Designing a minibinder for a Streptomyces head-tail adaptor protein

The surface this binder covers is a patch of beta strands and a short connecting loop on the head-tail adaptor protein of Streptomyces albidoflavus. It presents a mixture of hydrophobic, polar and positively charged side chains to a helical minibinder of 68 residues.

Target sequence: MLADRVAILRAPFVTDRYGNETTVRDWDAAVSRPVRGVSVQPAVQSEGDGERQVLTTGWRLICRGRLDIEPGDRVIHNSDTYEVKGKAARWSLHGRPHNTVAALERVDG

Starting binder sequence: SDEEDKTRLVAALREIKDAGSPEWRDEMREALRAAGFPGLSDRELDEFRDLIALVPLEEFWAWLKAAQ

The two are predicted to dock like this:
């Protein structure tokens, strides 16, 4: 069920003294955008013994359609902060956006 | 039943992945057609393979069916 609400934070790149954008994000200037109609859930991964299992740091965000979400964005859900890990997977069905899925990792506070 | 359809598709997709055949797209297209998702392009099959690498199909099935 896609009943969750989140905030997606995106930080602009730092500008150097010559006015050029760097590749470093300025989190003090991050922009927050509310997004509805998503699901944030634990990922089926585990860390450790034999079969790989990732416990509480493996999460995912799922929504219908296409979501503007990029690697390095942060997601706020229920007072928890997550970082988007890697490119989001997007699936099209008959030429139309169907789902977006992003891998998340919880950020320690 | 819906549960049987889910189980059948999941098993077919796992066999396709395990076999590693160069014809995996044709095999996956047929499996998805049989599950009610006909007419996927090669690009859409590539996207689907990437998607199910992140999310097990069993967890995604309900969302997949709701999109029809």
């Amino acid at each position: 069920m896609l009943a969750d609400r989140v905030a997606i934070l995106r930080a602009p790149f730092v500008t150097d003294r010559y006015g050029n954008e760097t590749t470093v994000r300025d989190w003090d200037a991050a922009v927050s955008r509310p997004v509805r109609g998503v699901s944030v859930q634990p990922a089926v991964q585990s860390e450790g013994d034999g079969e790989r299992q990732v416990l509480t740091t493996g999460w995912r965000l799922i929504c219908r359609g296409r979501l503007d979400i990029e690697p390095g964005d942060r997601v706020i859900h229920n007072s928890d902060t997550y970082e988007v890990k890697g490119k989001a997977a997007r699936w099209s069905l008959h030429g139309r956006p169907h789902n977006t899925v992003a891998a998340l990792e919880r950020v320690d506070g | 039943s819906d549960e049987e359809d889910k189980t059948r598709l999941v098993a077919a997709l796992r066999e396709i992945k395990d076999a590693g055949s160069p014809e995996w797209r044709d095999e996956m297209r047929e499996a998805l057609r049989a599950a009610g998702f006909p007419g996927l392009s090669d690009r859409e099959l590539d996207e689907f393979r990437d998607l199910i690498a992140l999310v097990p199909l069993e967890e995604f099935w309900a969302w997949l069916k709701a999109a029809q």

All structures here are computed, and the effect of each mutation is inferred from those predictions rather than measured. Each variant is made from, and compared with, the best design so far, initially the starting sequence.

Is the effect of E44V on predicted affinity positive, negative or null? Strongly negative. E44, in the binder's third helix, lies against the target's S92, L93 and H94 and hydrogen bonds to the backbone of H94 and G95, while its own backbone bonds to the target's W91. With valine, no reliable binding pose emerges. A short hydrocarbon side chain cannot accept hydrogen bonds from the target loop, which probably explains the loss.

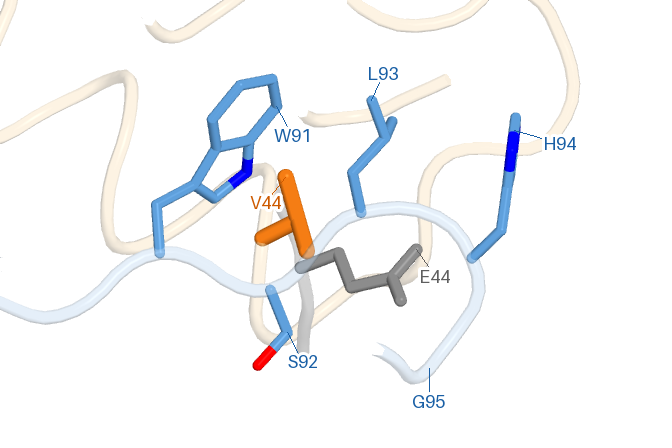
E44V beside target residues W91 to G95, with the old side chain in gray, the new one in orange and the target's residues in blue. Dashes in these pictures mark polar contacts in a single prediction; the text follows the consensus of the predictions, so the two can differ.

If E59W is made, is the result a stronger or weaker predicted binder? Weaker. E59, in the binder's fourth helix, forms a salt bridge with the target's R60, and the tryptophan variant cannot be placed with confidence. Either the lost charge pairing or the bulk of the new ring could be responsible.

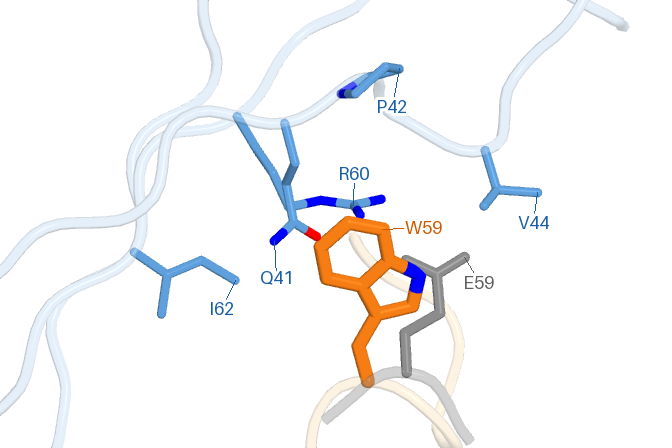
E59W with the target's Q41, R60 and I62.

How do P38G and W63M together affect modelled binding? They leave it about the same, and the pair is not kept. At binder loop position 38, glycine retains proline's backbone hydrogen bond to the target's H94. In the fourth helix, M63 touches the target's I62, as tryptophan does, and also reaches its L2. A neutral pair can mean either harmless mutations or effects that cancel.

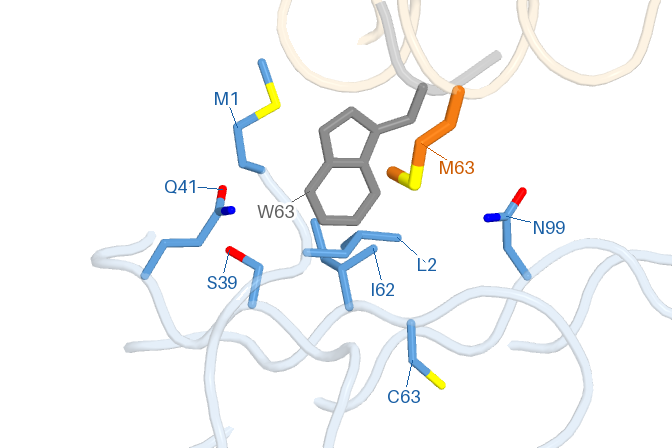
W63M among target residues including L2, I62 and N99.

Does V55S weaken or strengthen the predicted association? It weakens it greatly. V55, in the loop after the binder's third helix, rests against the target's V101. Serine leaves the pose uncertain, plausibly because a small polar group is a poor partner for that hydrophobic side chain.

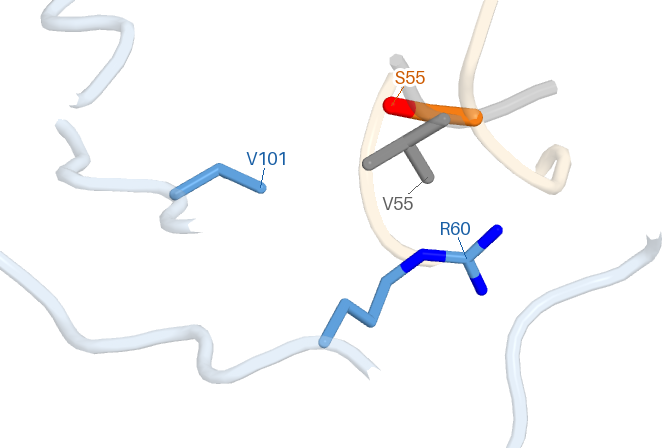
V55S with the target's R60 and V101.

Would dropping the variant with D50M and F60Q mean missing a better predicted binder? No, computed binding declines sharply. The binder's D50, in the third helix, only grazes the target's A89, and its F60, in the fourth, only grazes the target's N99. Such light contacts do not explain why the variant has no dependable pose. Phenylalanine might support the binder's own fold, but neither mutation is tested alone.

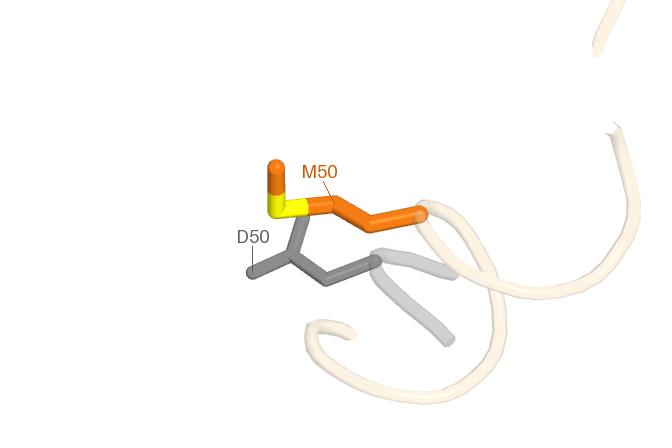
D50M, with no target residue near enough to be drawn.

Does E44R make this a weaker binder in the prediction? Yes, far weaker. The binder's glutamate hydrogen bonds to the target backbone at H94 and G95, whereas arginine yields no convincing complex. Arginine is long and polar, but it donates hydrogen bonds where glutamate accepts them. Taken with the valine result, this suggests that the target loop needs an acceptor.

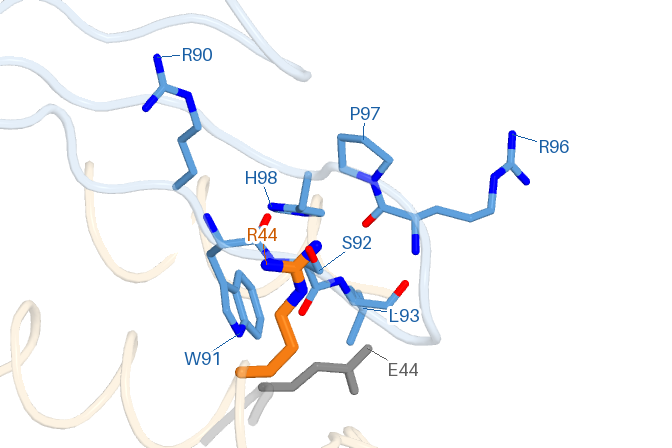
E44R among target residues including W91, S92, L93 and R96.

Is the computed effect of E47L on affinity positive, negative or null? Negative, by a large margin. E47, in the binder's third helix, lies against the target's W91 and hydrogen bonds to both the backbone and side chain of its S92. Leucine could supply nonpolar contact but cannot make those bonds, a likely reason that its pose is unresolved.

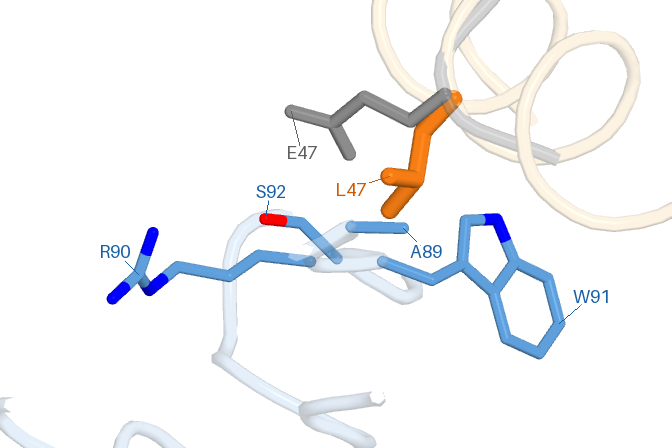
E47L with the target's A89, R90, W91 and S92.

With L54Y and E59W together, is the binder expected to be stronger or weaker? Weaker. L54, in the binder's third helix, contacts the target's A89 and V101 and bonds through its backbone to the target's R60, the salt bridge partner of binder E59. The variant has no trustworthy pose. Since E59W is unfavourable alone, this says little about tyrosine at 54.

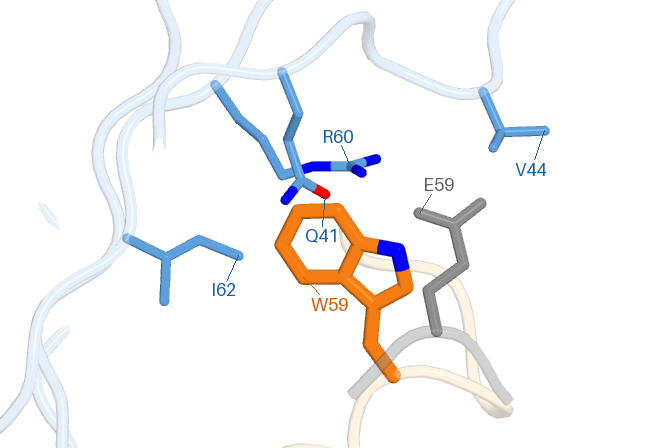
E59W with the target's Q41, V44, R60 and I62.

How does W63M alone affect predicted binding? Very favourably, and this becomes the best design so far. Methionine in the fourth helix keeps tryptophan's contact with the target's I62 and adds the target's W91. The pose shifts: binder A67 also meets W91, while binder L40 leaves the target's W91 and L93, and binder E44 loses its backbone bond to W91.

A slimmer, flexible side chain may let the fourth helix settle against the target's tryptophan. The earlier neutral pairing now suggests that P38G cancels this gain.

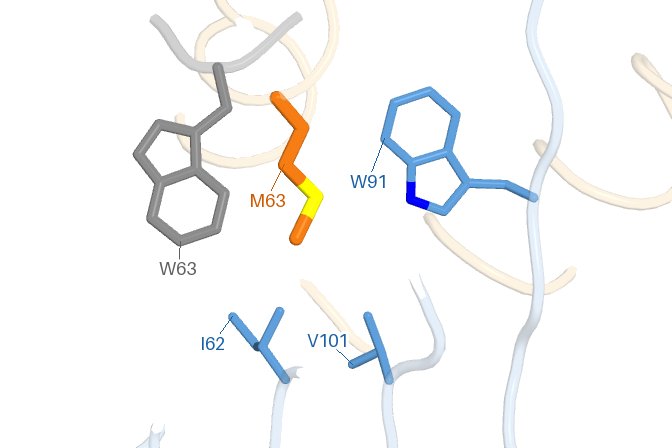
W63M with the target's I62, W91 and V101.

Do F48Y and E59M together weaken or strengthen the modelled association? They strengthen it, and both join W63M in the best design so far. In the third helix, Y48 preserves phenylalanine's contact with the target's W91 and adds a hydrogen bond to the backbone of its S92.

Binder E59 has no steady partner in the shifted pose, and M59 only brushes the target's Q41, R60 and I62. Binder V55 meanwhile loses a contact with R60. The tyrosine hydroxyl is an appealing explanation, but this variant cannot divide the credit.

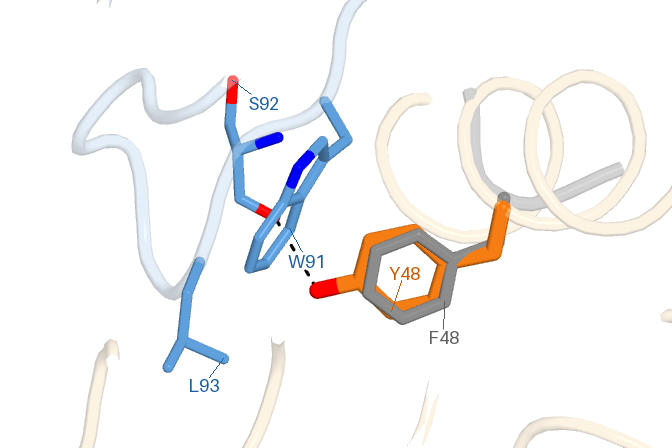
F48Y with the target's W91, S92 and L93.

Would leaving out P38L mean missing a better predicted binder? No, it comes out about the same, and proline stays. The binder loop's hydrogen bond to the target's H94 uses the backbone, which is presumably why leucine preserves it. Other contacts trade places: binder L54, M63 and L64 gain the target's A89, N99 and W91 respectively, while binder F37 and M63 lose its L93 and I62. Glycine's apparent cost here may therefore come from its unusual flexibility.

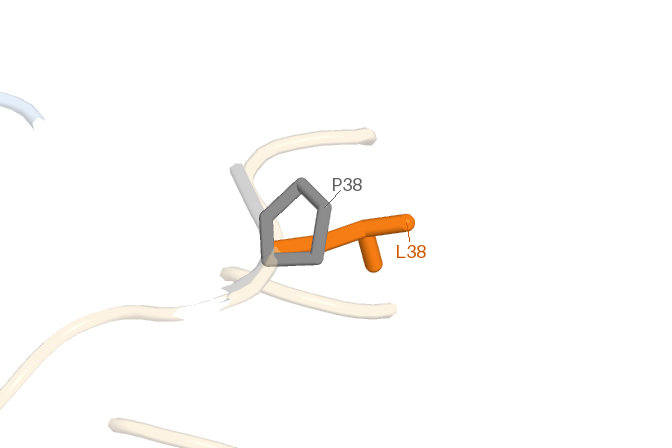
P38L, with no target residue near enough to be drawn.

Is the binder predicted to be weaker with E44V and V55F? Yes, much weaker. Before the mutations, binder E44 bonds to the target backbone at H94 and G95, and binder loop residue V55 meets the target's V101. Afterwards there is no reliable pose. E44V is very damaging in the starting design and could account for this, so the effect of phenylalanine at 55 remains unknown.

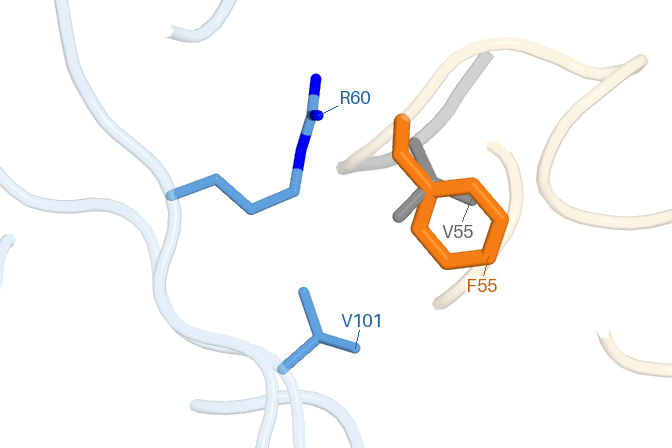
V55F with the target's R60 and V101.

Is the joint effect of E47K and L64I on predicted affinity positive, negative or null? Strongly negative. Binder E47 now lies against the target's R90 and W91 and bonds to its S92, while L64, in the binder's fourth helix, hardly reaches W91. The variant cannot be confidently placed. Lysine, like leucine, probably forfeits the S92 bonds, and it brings positive charge near R90, though L64I may contribute too.

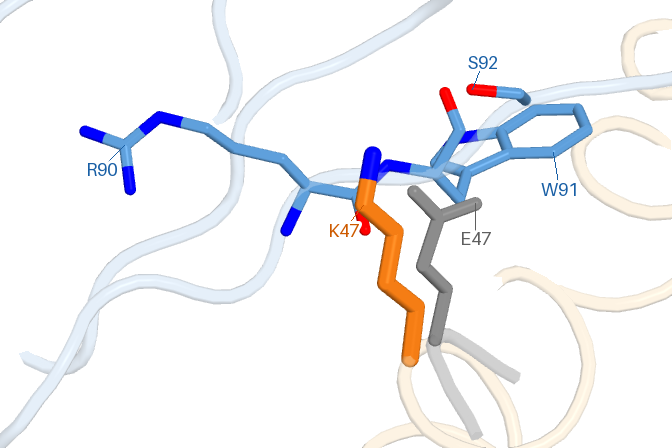
E47K with the target's R90, W91 and S92.

If Y48L is made, is the modelled binder stronger or weaker? Far weaker. Leucine still contacts the target's W91 from the third helix, but tyrosine's bond to the target's S92 backbone is gone. New contacts from binder L40, M63 and L64 to the target's L93, N99 and W91 do not compensate. Since phenylalanine serves in earlier designs without that bond, losing the flat aromatic ring probably matters as well.

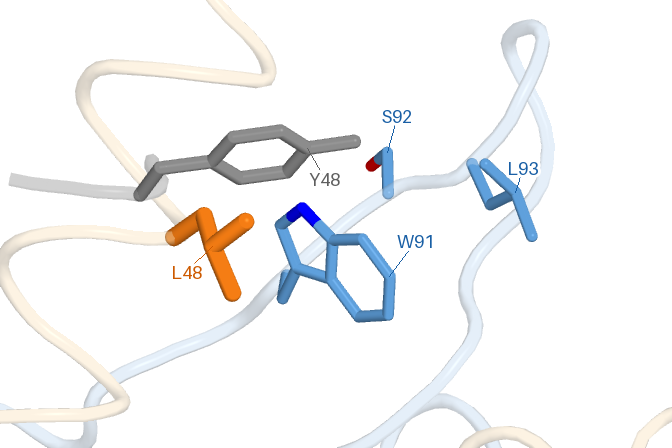
Y48L with the target's W91, S92 and L93.

How does M63I affect computed binding? Very unfavourably. M63, in the binder's fourth helix, spans the target's I62 and W91, whereas isoleucine leaves the pose in doubt. The residues are similarly sized and both hydrophobic, so shape is the likely issue: isoleucine branches next to the backbone and lacks methionine's flexible reach.

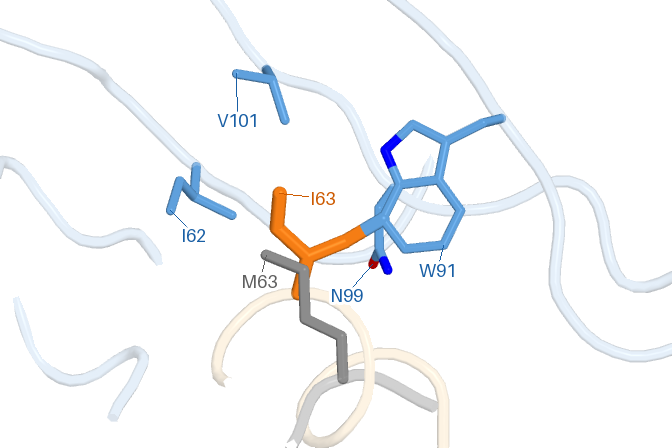
M63I with the target's I62, W91, N99 and V101.

Do Y48N and M59Y weaken or strengthen the predicted association? They weaken it greatly. Binder Y48 engages the target's W91 and S92, and binder M59 skims its Q41, R60 and I62, but the variant gives no convincing complex. Losing the ring at 48 would echo Y48L, and adding one at 59 would echo E59W, so either or both may be at fault.

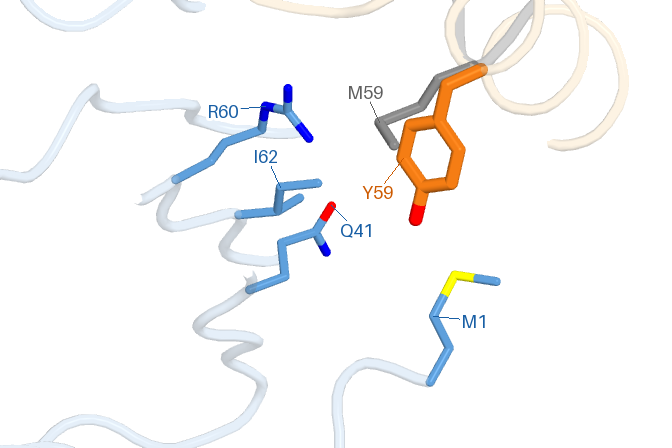
M59Y with the target's M1, Q41, R60 and I62.

Would dropping M59S mean missing a better predicted binder? No, modelled binding declines, and methionine stays. From the fourth helix, M59 lightly touches the target's Q41, R60 and I62, while serine makes no lasting contact. Those faint contacts explain the result only weakly, and serine's lower preference for helices may also play a part.

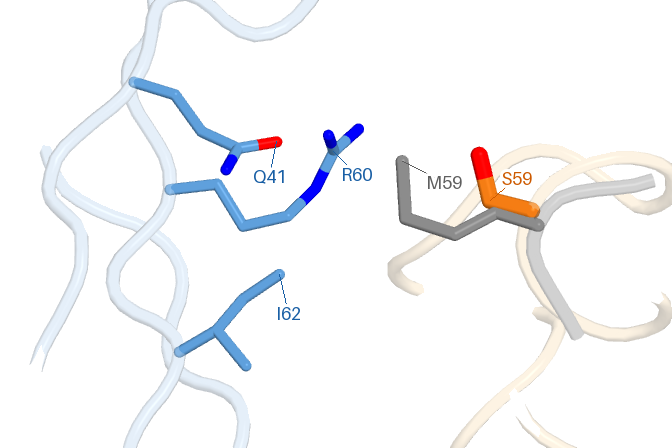
M59S with the target's Q41, R60 and I62.

The best design overall carries F48Y, E59M and W63M. It has a confidently modelled interface and is predicted to bind far better than the starting design.

Final binder sequence: SDEEDKTRLVAALREIKDAGSPEWRDEMREALRAAGFPGLSDRELDEYRDLIALVPLEMFWAMLKAAQ

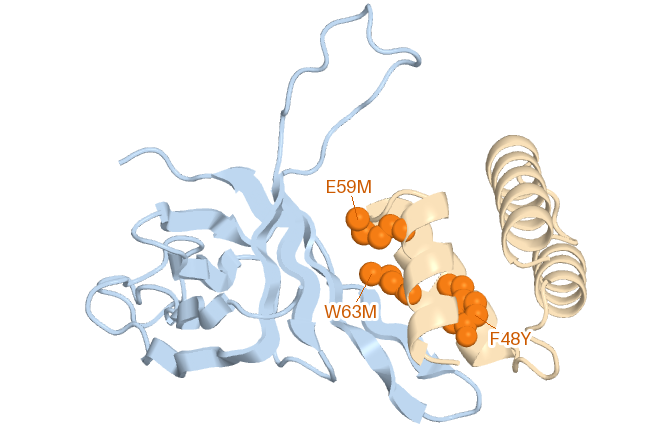
The whole final complex, with the target in pale blue, the binder in pale orange and the side chains from F48Y, E59M and W63M as orange spheres.

The predictions favour a binder that surrounds the target's W91 with nonpolar surface and hydrogen bonds to the stretch from S92 to G95. On the binder, that means glutamate at 44 for the backbone of the target's H94 and G95, glutamate at 47 for its S92, and an aromatic ring at 48, where tyrosine can reach both W91 and S92. Flexible methionine is favoured at 63, against the target's I62 and W91, and methionine outperforms serine at 59. Binder L51, L54 and V55 cover the target's V101, while binder F37 meets its L93 and binder A67 its W91 and H98, although of these only V55 is tested alone. Position 38 bonds through its backbone and accepts proline or leucine.

The predictions argue against hydrophobic or positively charged replacements for the glutamates at 44 and 47, leucine at 48, serine at 55, and tryptophan or isoleucine at 63. Tryptophan at 59 is disfavoured in the starting design, and glycine at 38 is probably best avoided too.